Interviewer: An arginine on one of the target's helices meets both an acidic and an aromatic side chain of our 68-residue starting minibinder. The target is a resolvase/invertase-type recombinase catalytic domain-containing protein from Spirochaeta africana.

Target sequence: MPSISDRSRLPYEVNRYGCRVFVLIAIPQFVEGRCLDSEQILNLIARGKAVDEVIVNEMLRCGRQEHLLINWAFEALGSTRQGRQVGWAPEHVARDNWQYMVQHWETAGPDGHFILADRGQKEIYNPSRDPAIEMKQIVRRLCYSTWEA

Starting binder: FVEYSEKKARAAIKKKLASIPEYAGSTIEGFVIEENDKDPDTVIAFVIVKKNGKLMAADLVLPLKEIQ

Here is the predicted structure of the unmutated complex.
């Protein structure tokens, strides 16, 4: 798999604290076989941040911006295949045809950590391999499937 | 998971938004589609729209057949 996400021009704070975003936008890059550059990633983050303010202010469906980010990452990659879509479900209700798992890990520190795994729960993308991150236990597993309509 | 056509979903969302005075004249910024656990013949679209330069959120119930 080609190297995904060019993070070389991202601010330090984004690179340090953006692991959830990086895992989510990794899915379209794996699906399309194309990479996002730093400018595209910053645009996606800005777009998601603006939507997050709307959702929080309306006291609605926290977390939906994650799935909007995935759709916007497909757009940024120039996906012209109509119907290239992603579906998601918690592990316990997911159909047996999913391809990617986003794992939210409890860590030794105050912050959690996110990775992308395959069907065997093998890590396929980790946005930060800092040895100081002690991944203790998985607190949430979300399964993702893609299709072309 | 809900399999759907992005083009058909966008058209169904646009049609629904036009019928609601609060959202009339808005443009779709993005959306996600979820199963409606209470009614399998429909889906719930969580939509971000832009109207008069301002972002707004909308939750729409759409017929599943319109987006497949």
């Amino acid at each position: 798999m080609p190297s995904i996400s060019d993070r070389s021009r991202l601010p330090y704070e984004v690179n340090r604290y953006g692991c959830r975003v990086f895992v989510l936008i990794a899915i379209p890059q794996f699906v399309e076989g194309r990479c996002l550059d730093s400018e595209q990633i910053l645009n996606l983050i800005a777009r998601g941040k603006a939507v997050d303010e709307v959702i929080v202010n309306e006291m609605l469906r926290c977390g939906r911006q994650e799935h909007l980010l995935i759709n916007w990452a497909f757009e940024a990659l120039g996906s012209t295949r109509q119907g290239r879509q992603v579906g998601w479900a918690p592990e316990h209700v997911a159909r047996d045809n999913w391809q990617y798992m986003v794992q939210h890990w409890e860590t030794a520190g105050p912050d959690g950590h996110f990775i992308l795994a395959d069907r065997g729960q093998k890590e396929i993308y980790n946005p930060s391999r800092d040895p100081a991150i002690e991944m203790k236990q998985i607190v949430r597993r979300l399964c993702y499937s893609t299709w072309e309509a | 998971f809900v399999e759907y056509s992005e083009k058909k979903a966008r058209a169904a969302i646009k049609k629904k938004l036009a019928s609601i005075p609060e959202y009339a004249g808005s443009t779709i910024e993005g959306f996600v589609i979820e199963e409606n656990d209470k009614d399998p013949d429909t889906v719930i679209a969580f939509v971000i729209v832009k109207k008069n330069g301002k972002l707004m959120a909308a939750d729409l119930v759409l017929p599943l057949k319109e987006i497949q």

Designer: Every structure and binding outcome here comes from prediction, not measurement.

Interviewer: What about changing the binder's glutamate 6 to leucine and phenylalanine 31 to leucine?

Designer: Glu6, in the helix, has no steady partner, while Phe31, on the first strand, makes a backbone hydrogen bond to target Asn71. The pair is predicted to stabilize the complex and becomes the running best. Leu6 nestles against target Gln82 and Ala149, bonding backbone to backbone with the latter. That probably outweighs Leu31's faint contacts and binder Glu29's lost salt bridge to target Arg47, though neither swap is isolated.

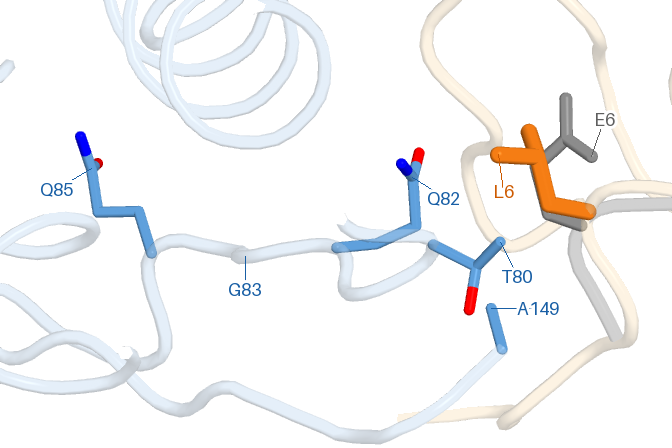
Glutamate 6 to leucine, with the old side chain gray, the new orange, and target residues including Gln82 and Ala149 blue. Each close-up shows one of several predicted models, with close polar atoms joined by dashes; the description keeps to bonds found in a majority of the models.

Interviewer: And phenylalanine 1 to methionine, tyrosine 4 to phenylalanine and leucine 6 to alanine?

Designer: Phe1 and Tyr4, in the opening loop, lean on target Trp147. Phe1 also meets target Arg84, and Tyr4 hydrogen-bonds to Leu6's partner Gln82. This variant is predicted to destabilize the complex greatly. No reliable pose emerges, perhaps because a ring, a hydroxyl and leucine's bulk vanish together.

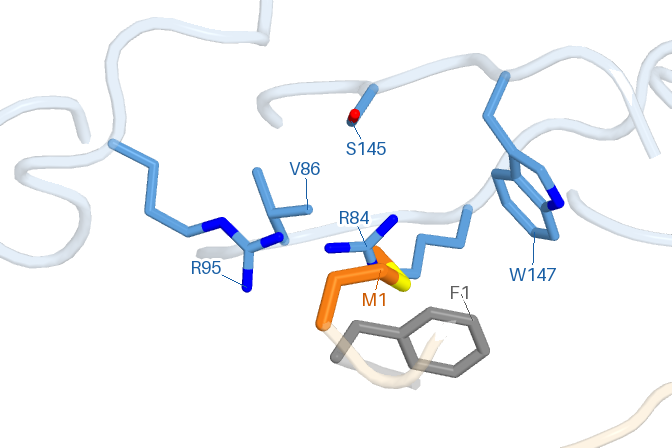
Phenylalanine 1 to methionine, overlaid on the earlier pose near target Arg84 and Trp147.

Interviewer: How about tyrosine 4 to leucine, leucine 31 to tryptophan and methionine 56 to aspartate?

Designer: Tyr4 holds target Gln82 and Trp147, whereas Leu31 only brushes target Leu68, Asn71 and Gln82, and Met56 grazes target Val54. Strong destabilization is predicted. The binder shifts, Leu4 settles along target residues 85 to 88, and Leu6 loses its backbone bond, apparently a poor trade.

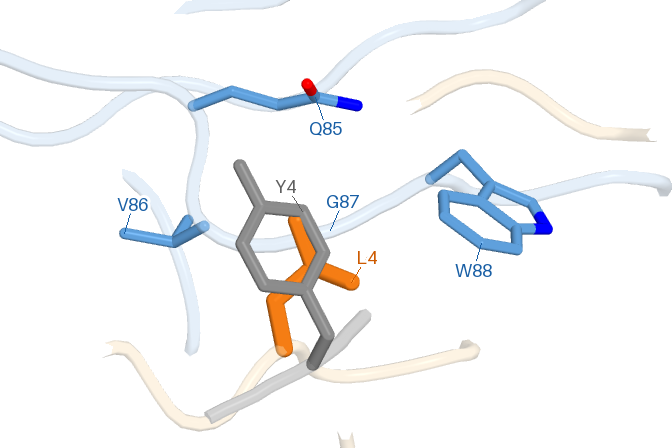
Tyrosine 4 to leucine near target Val86 and Trp88, with the old binder overlaid on the new pose.

Interviewer: Leucine 31 to phenylalanine, phenylalanine 46 to tyrosine and methionine 56 to threonine?

Designer: Leu31 and Met56 make glancing contacts; Phe46, on the second strand, lies against target Ile55 and Arg64. The swaps are predicted to destabilize the complex sharply. Tyr46 keeps only Arg64, and although Glu29 regains its salt bridge, binder Asp59 loses its own to Arg64 and Leu6 its backbone bond. The added hydroxyl may disturb the arginine's surroundings.

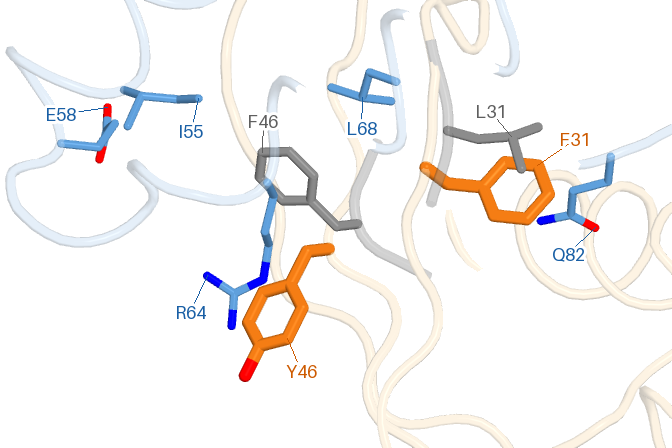
Phenylalanine 46 to tyrosine and leucine 31 to phenylalanine, with target Ile55, Arg64 and Leu68.

Interviewer: What follows from phenylalanine 1 to methionine, glutamate 3 to phenylalanine and valine 32 to serine?

Designer: Phe1 covers target Arg84 and Trp147, Glu3 has no steady partner, and Val32 rests on target His67 and Leu68. The prediction is a much less stable complex, with no dependable pose. Small, polar serine plausibly fills valine's place badly.

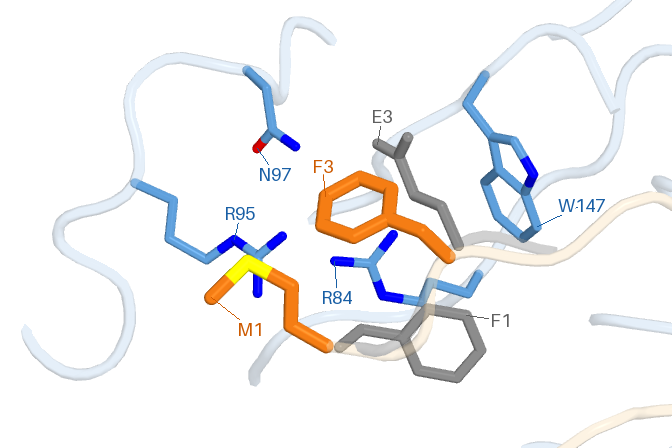
Phenylalanine 1 to methionine and glutamate 3 to phenylalanine, overlaid on the earlier pose near target Arg84 and Trp147.

Interviewer: And glutamate 29 to proline, glutamate 34 to tryptophan and phenylalanine 46 to tyrosine?

Designer: Glu29's backbone bonds to target Arg47 and Trp72. Glu34 forms salt bridges with target Arg61 and Arg64, the latter also touching Phe46. This set is predicted to destabilize the complex severely, leaving placement uncertain. Proline may distort the strand, and tryptophan offers the arginines no opposite charge.

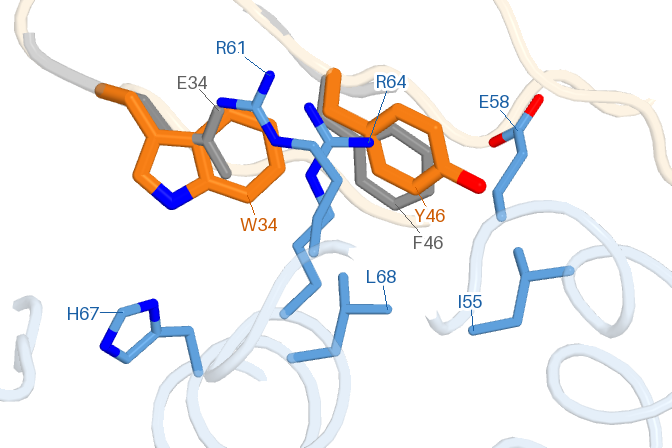
Glutamate 34 to tryptophan and phenylalanine 46 to tyrosine, overlaid on the earlier pose near target Arg61 and Arg64.

Interviewer: What of glutamate 29 to phenylalanine with glutamate 34 to alanine?

Designer: Those same backbone bonds and salt bridges are involved. A large destabilization is predicted, without a trustworthy pose. Removing two acids probably suits this arginine-rich surface poorly.

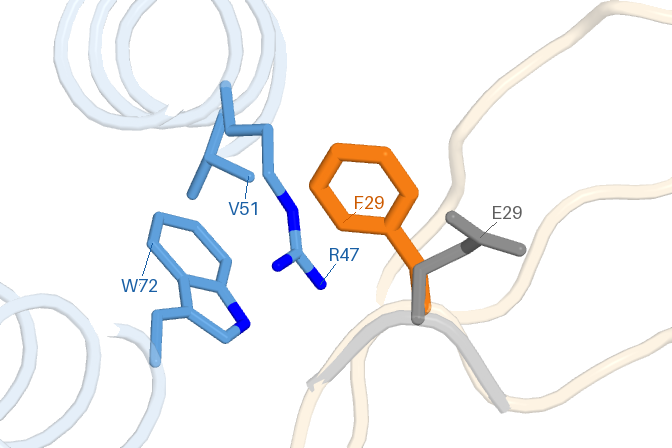
Glutamate 29 to phenylalanine, overlaid on the earlier pose near target Arg47 and Trp72.

Interviewer: Glutamate 3 to lysine, lysine 14 to glutamate and leucine 62 to valine?

Designer: These sit in the binder's loop, helix and third strand, none steadily touching the target. The variant is predicted to stabilize the complex and becomes the running best. The new side chains find no steady partners either. Leu31 gains a backbone bond to target Asn71, but the contacts don't explain how the swaps help.

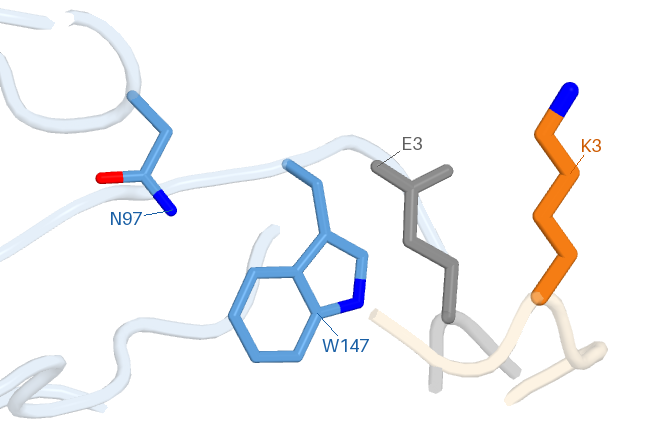
Glutamate 3 to lysine, with target Asn97 and Trp147.

Interviewer: How do glutamate 35 to leucine, isoleucine 48 to leucine and leucine 55 to tyrosine fare?

Designer: Glu35 skims target Arg84. From the sheet, Ile48 meets target Val51, and Leu55 covers target Ala50, Val51 and Val54. Together the swaps are predicted to destabilize the complex markedly. Leu48 adds target Trp72, but Leu35 has no steady partner, Tyr55 retains only Ala50, and Leu31's backbone bond disappears. Tyrosine may fit that small nonpolar patch poorly.

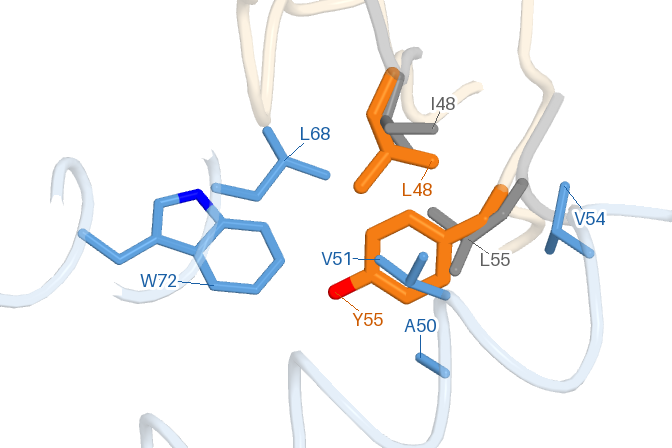
Leucine 55 to tyrosine and isoleucine 48 to leucine, with target Ala50, Val51 and Trp72.

Interviewer: And phenylalanine 1 to methionine, leucine 6 to phenylalanine and aspartate 59 to lysine?

Designer: Phe1 lies on target Arg84 and Trp147, Leu6 on target Thr80, Gln82 and Ala149, and Asp59 pairs with target Arg64. Predicted stability falls steeply, and the pose is unresolved. Lysine likely replaces attraction to the arginine with repulsion.

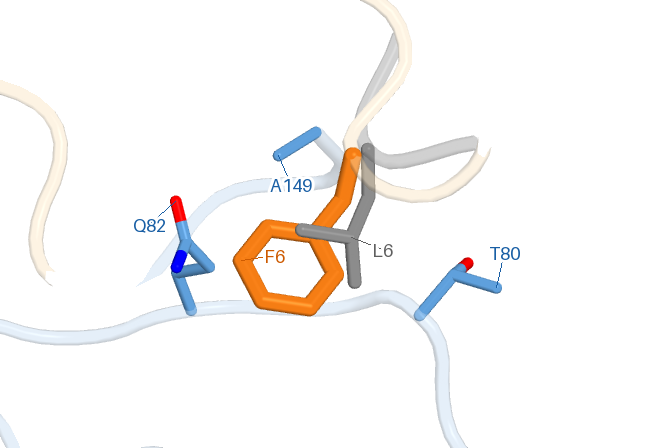
Leucine 6 to phenylalanine, with target Thr80, Gln82 and Ala149.

Interviewer: Valine 32 to threonine, glutamate 34 to leucine and leucine 55 to isoleucine?

Designer: The originals meet the target's His67 and Leu68, its Arg64, and its Val51 patch, respectively. These swaps are predicted to destabilize the complex greatly, with no convincing pose. Two roughly preserve size, so polarity, branching or the missing charge may matter.

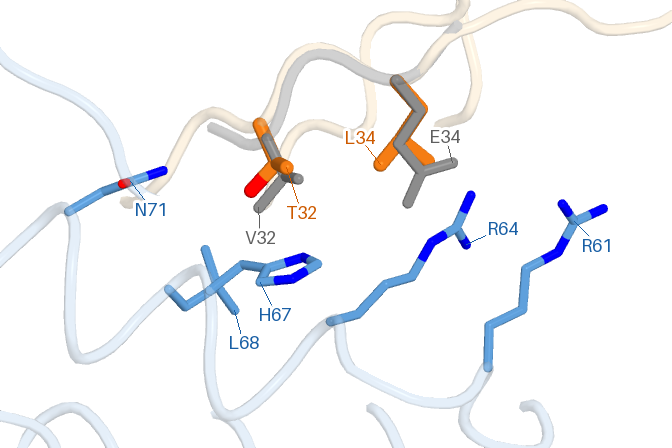
Valine 32 to threonine and glutamate 34 to leucine, overlaid on the earlier pose near target Arg64 and His67.

Interviewer: What about valine 32 to leucine, glutamate 34 to tyrosine and leucine 55 to arginine?

Designer: The starting contacts are the same, and the complex is again predicted to be far less stable. Placement is unclear, but losing a salt bridge while bringing charge to a nonpolar patch could be costly.

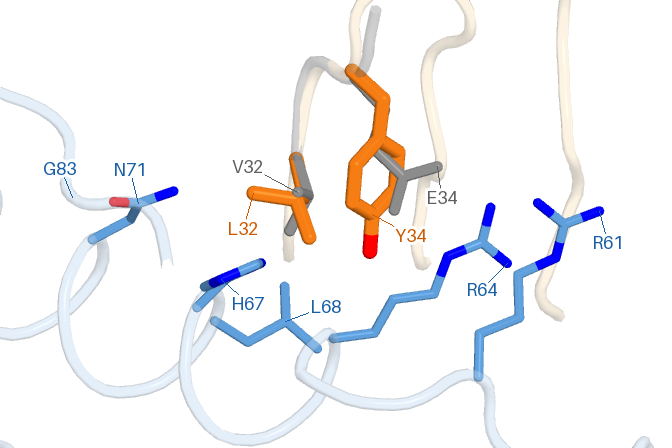
Valine 32 to leucine and glutamate 34 to tyrosine, overlaid on the earlier pose near target Arg64 and Leu68.

Interviewer: And phenylalanine 1 to leucine with valine 32 to alanine?

Designer: Phe1 engages target Arg84 and Trp147, and Val32 target His67 and Leu68. The pair is predicted to destabilize the complex strongly. Leu1 keeps Trp147 but trades Arg84 for target Ser145, and Ala32 scarcely reaches its neighbours. Binder Tyr4 gains packing against target Gln82, seemingly too little to offset two smaller side chains.

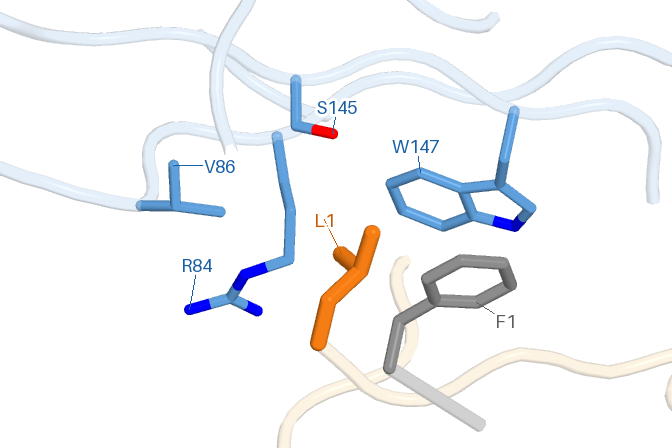
Phenylalanine 1 to leucine, with target Arg84, Ser145 and Trp147.

Interviewer: How about glutamate 29 to glutamine and leucine 31 to histidine?

Designer: Both bond through their backbones, Glu29 to target Arg47 and Trp72, Leu31 to target Asn71. Heavy destabilization is predicted, and no pose is dependable. Backbone contacts alone don't explain this; the side chains may help position the strand.

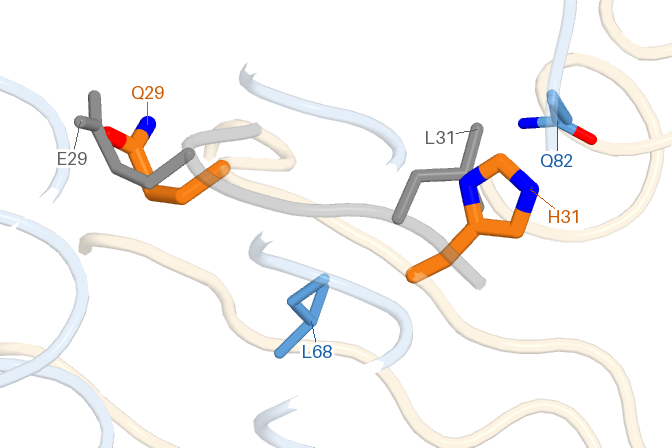
Glutamate 29 to glutamine and leucine 31 to histidine, with target Leu68 and Gln82.

Interviewer: Glutamate 34 to alanine and aspartate 59 to glutamate?

Designer: Both acids pair with target Arg64. The variant is predicted to destabilize the complex severely, leaving its arrangement uncertain. Alanine removes one charge, and the longer glutamate may misplace the other.

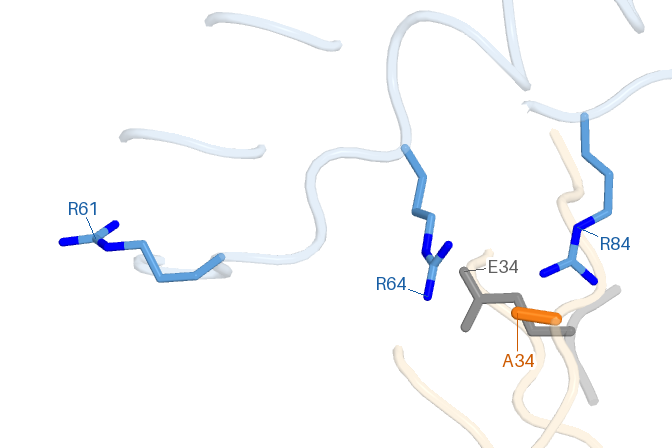
Glutamate 34 to alanine, with target Arg61, Arg64 and Arg84.

Interviewer: And phenylalanine 1 to tyrosine, serine 5 to methionine and valine 32 to leucine?

Designer: Phe1 rests on target Arg84 and Trp147, Ser5 grazes target Ala149, and Val32 meets target His67 and Leu68. A large loss of stability is predicted, without a reliable pose. All three grow, so crowding is possible.

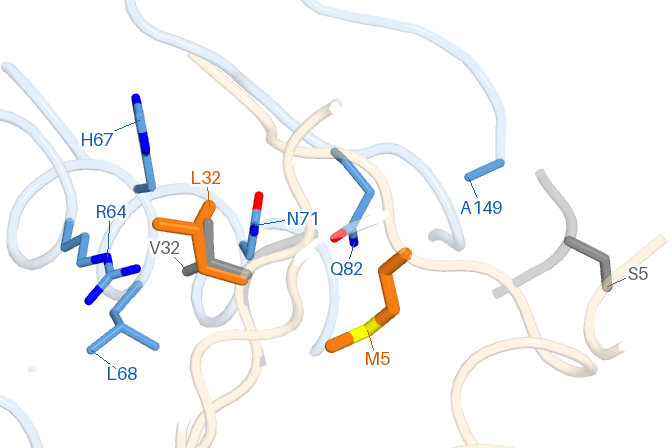
Valine 32 to leucine and serine 5 to methionine, overlaid on the earlier pose near target His67, Leu68 and Ala149.

Interviewer: Which design comes out best overall?

Designer: It carries glutamate 6 to leucine and phenylalanine 31 to leucine, plus glutamate 3 to lysine, lysine 14 to glutamate and leucine 62 to valine. Its complex is confidently modelled and predicted to be far more stable than the starting one.

Final binder: FVKYSLKKARAAIEKKLASIPEYAGSTIEGLVIEENDKDPDTVIAFVIVKKNGKLMAADLVVPLKEIQ

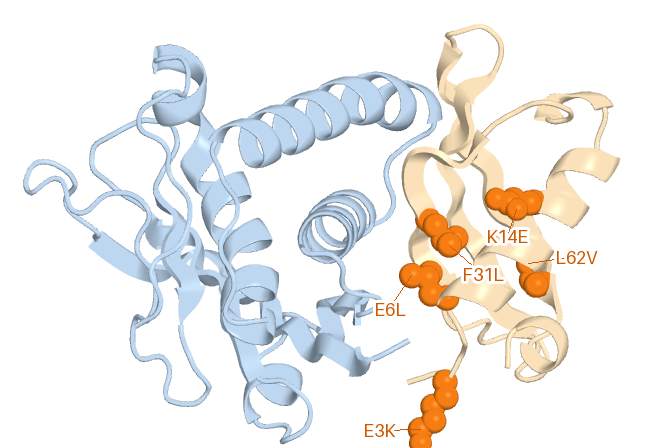
The whole final complex, target pale blue and binder pale orange, with side chains changed from the start as orange spheres.

Interviewer: What does this target want from a binder?

Designer: The predictions favor binder Glu34 and Asp59 pairing with target Arg64, with Phe46 alongside. They favor aromatic Phe1 and Tyr4 against target Trp147, and Leu6 beside target Ala149. Aliphatic Val32, Ile48 and Leu55 cover the target's helical surface, while Glu29 and Leu31 supply backbone hydrogen bonds.

They disfavor removing those acids or the opening rings, changing size or polarity at binder position 32, and placing a ring or charge at 55. Because the swaps come in groups, each individual preference remains an inference.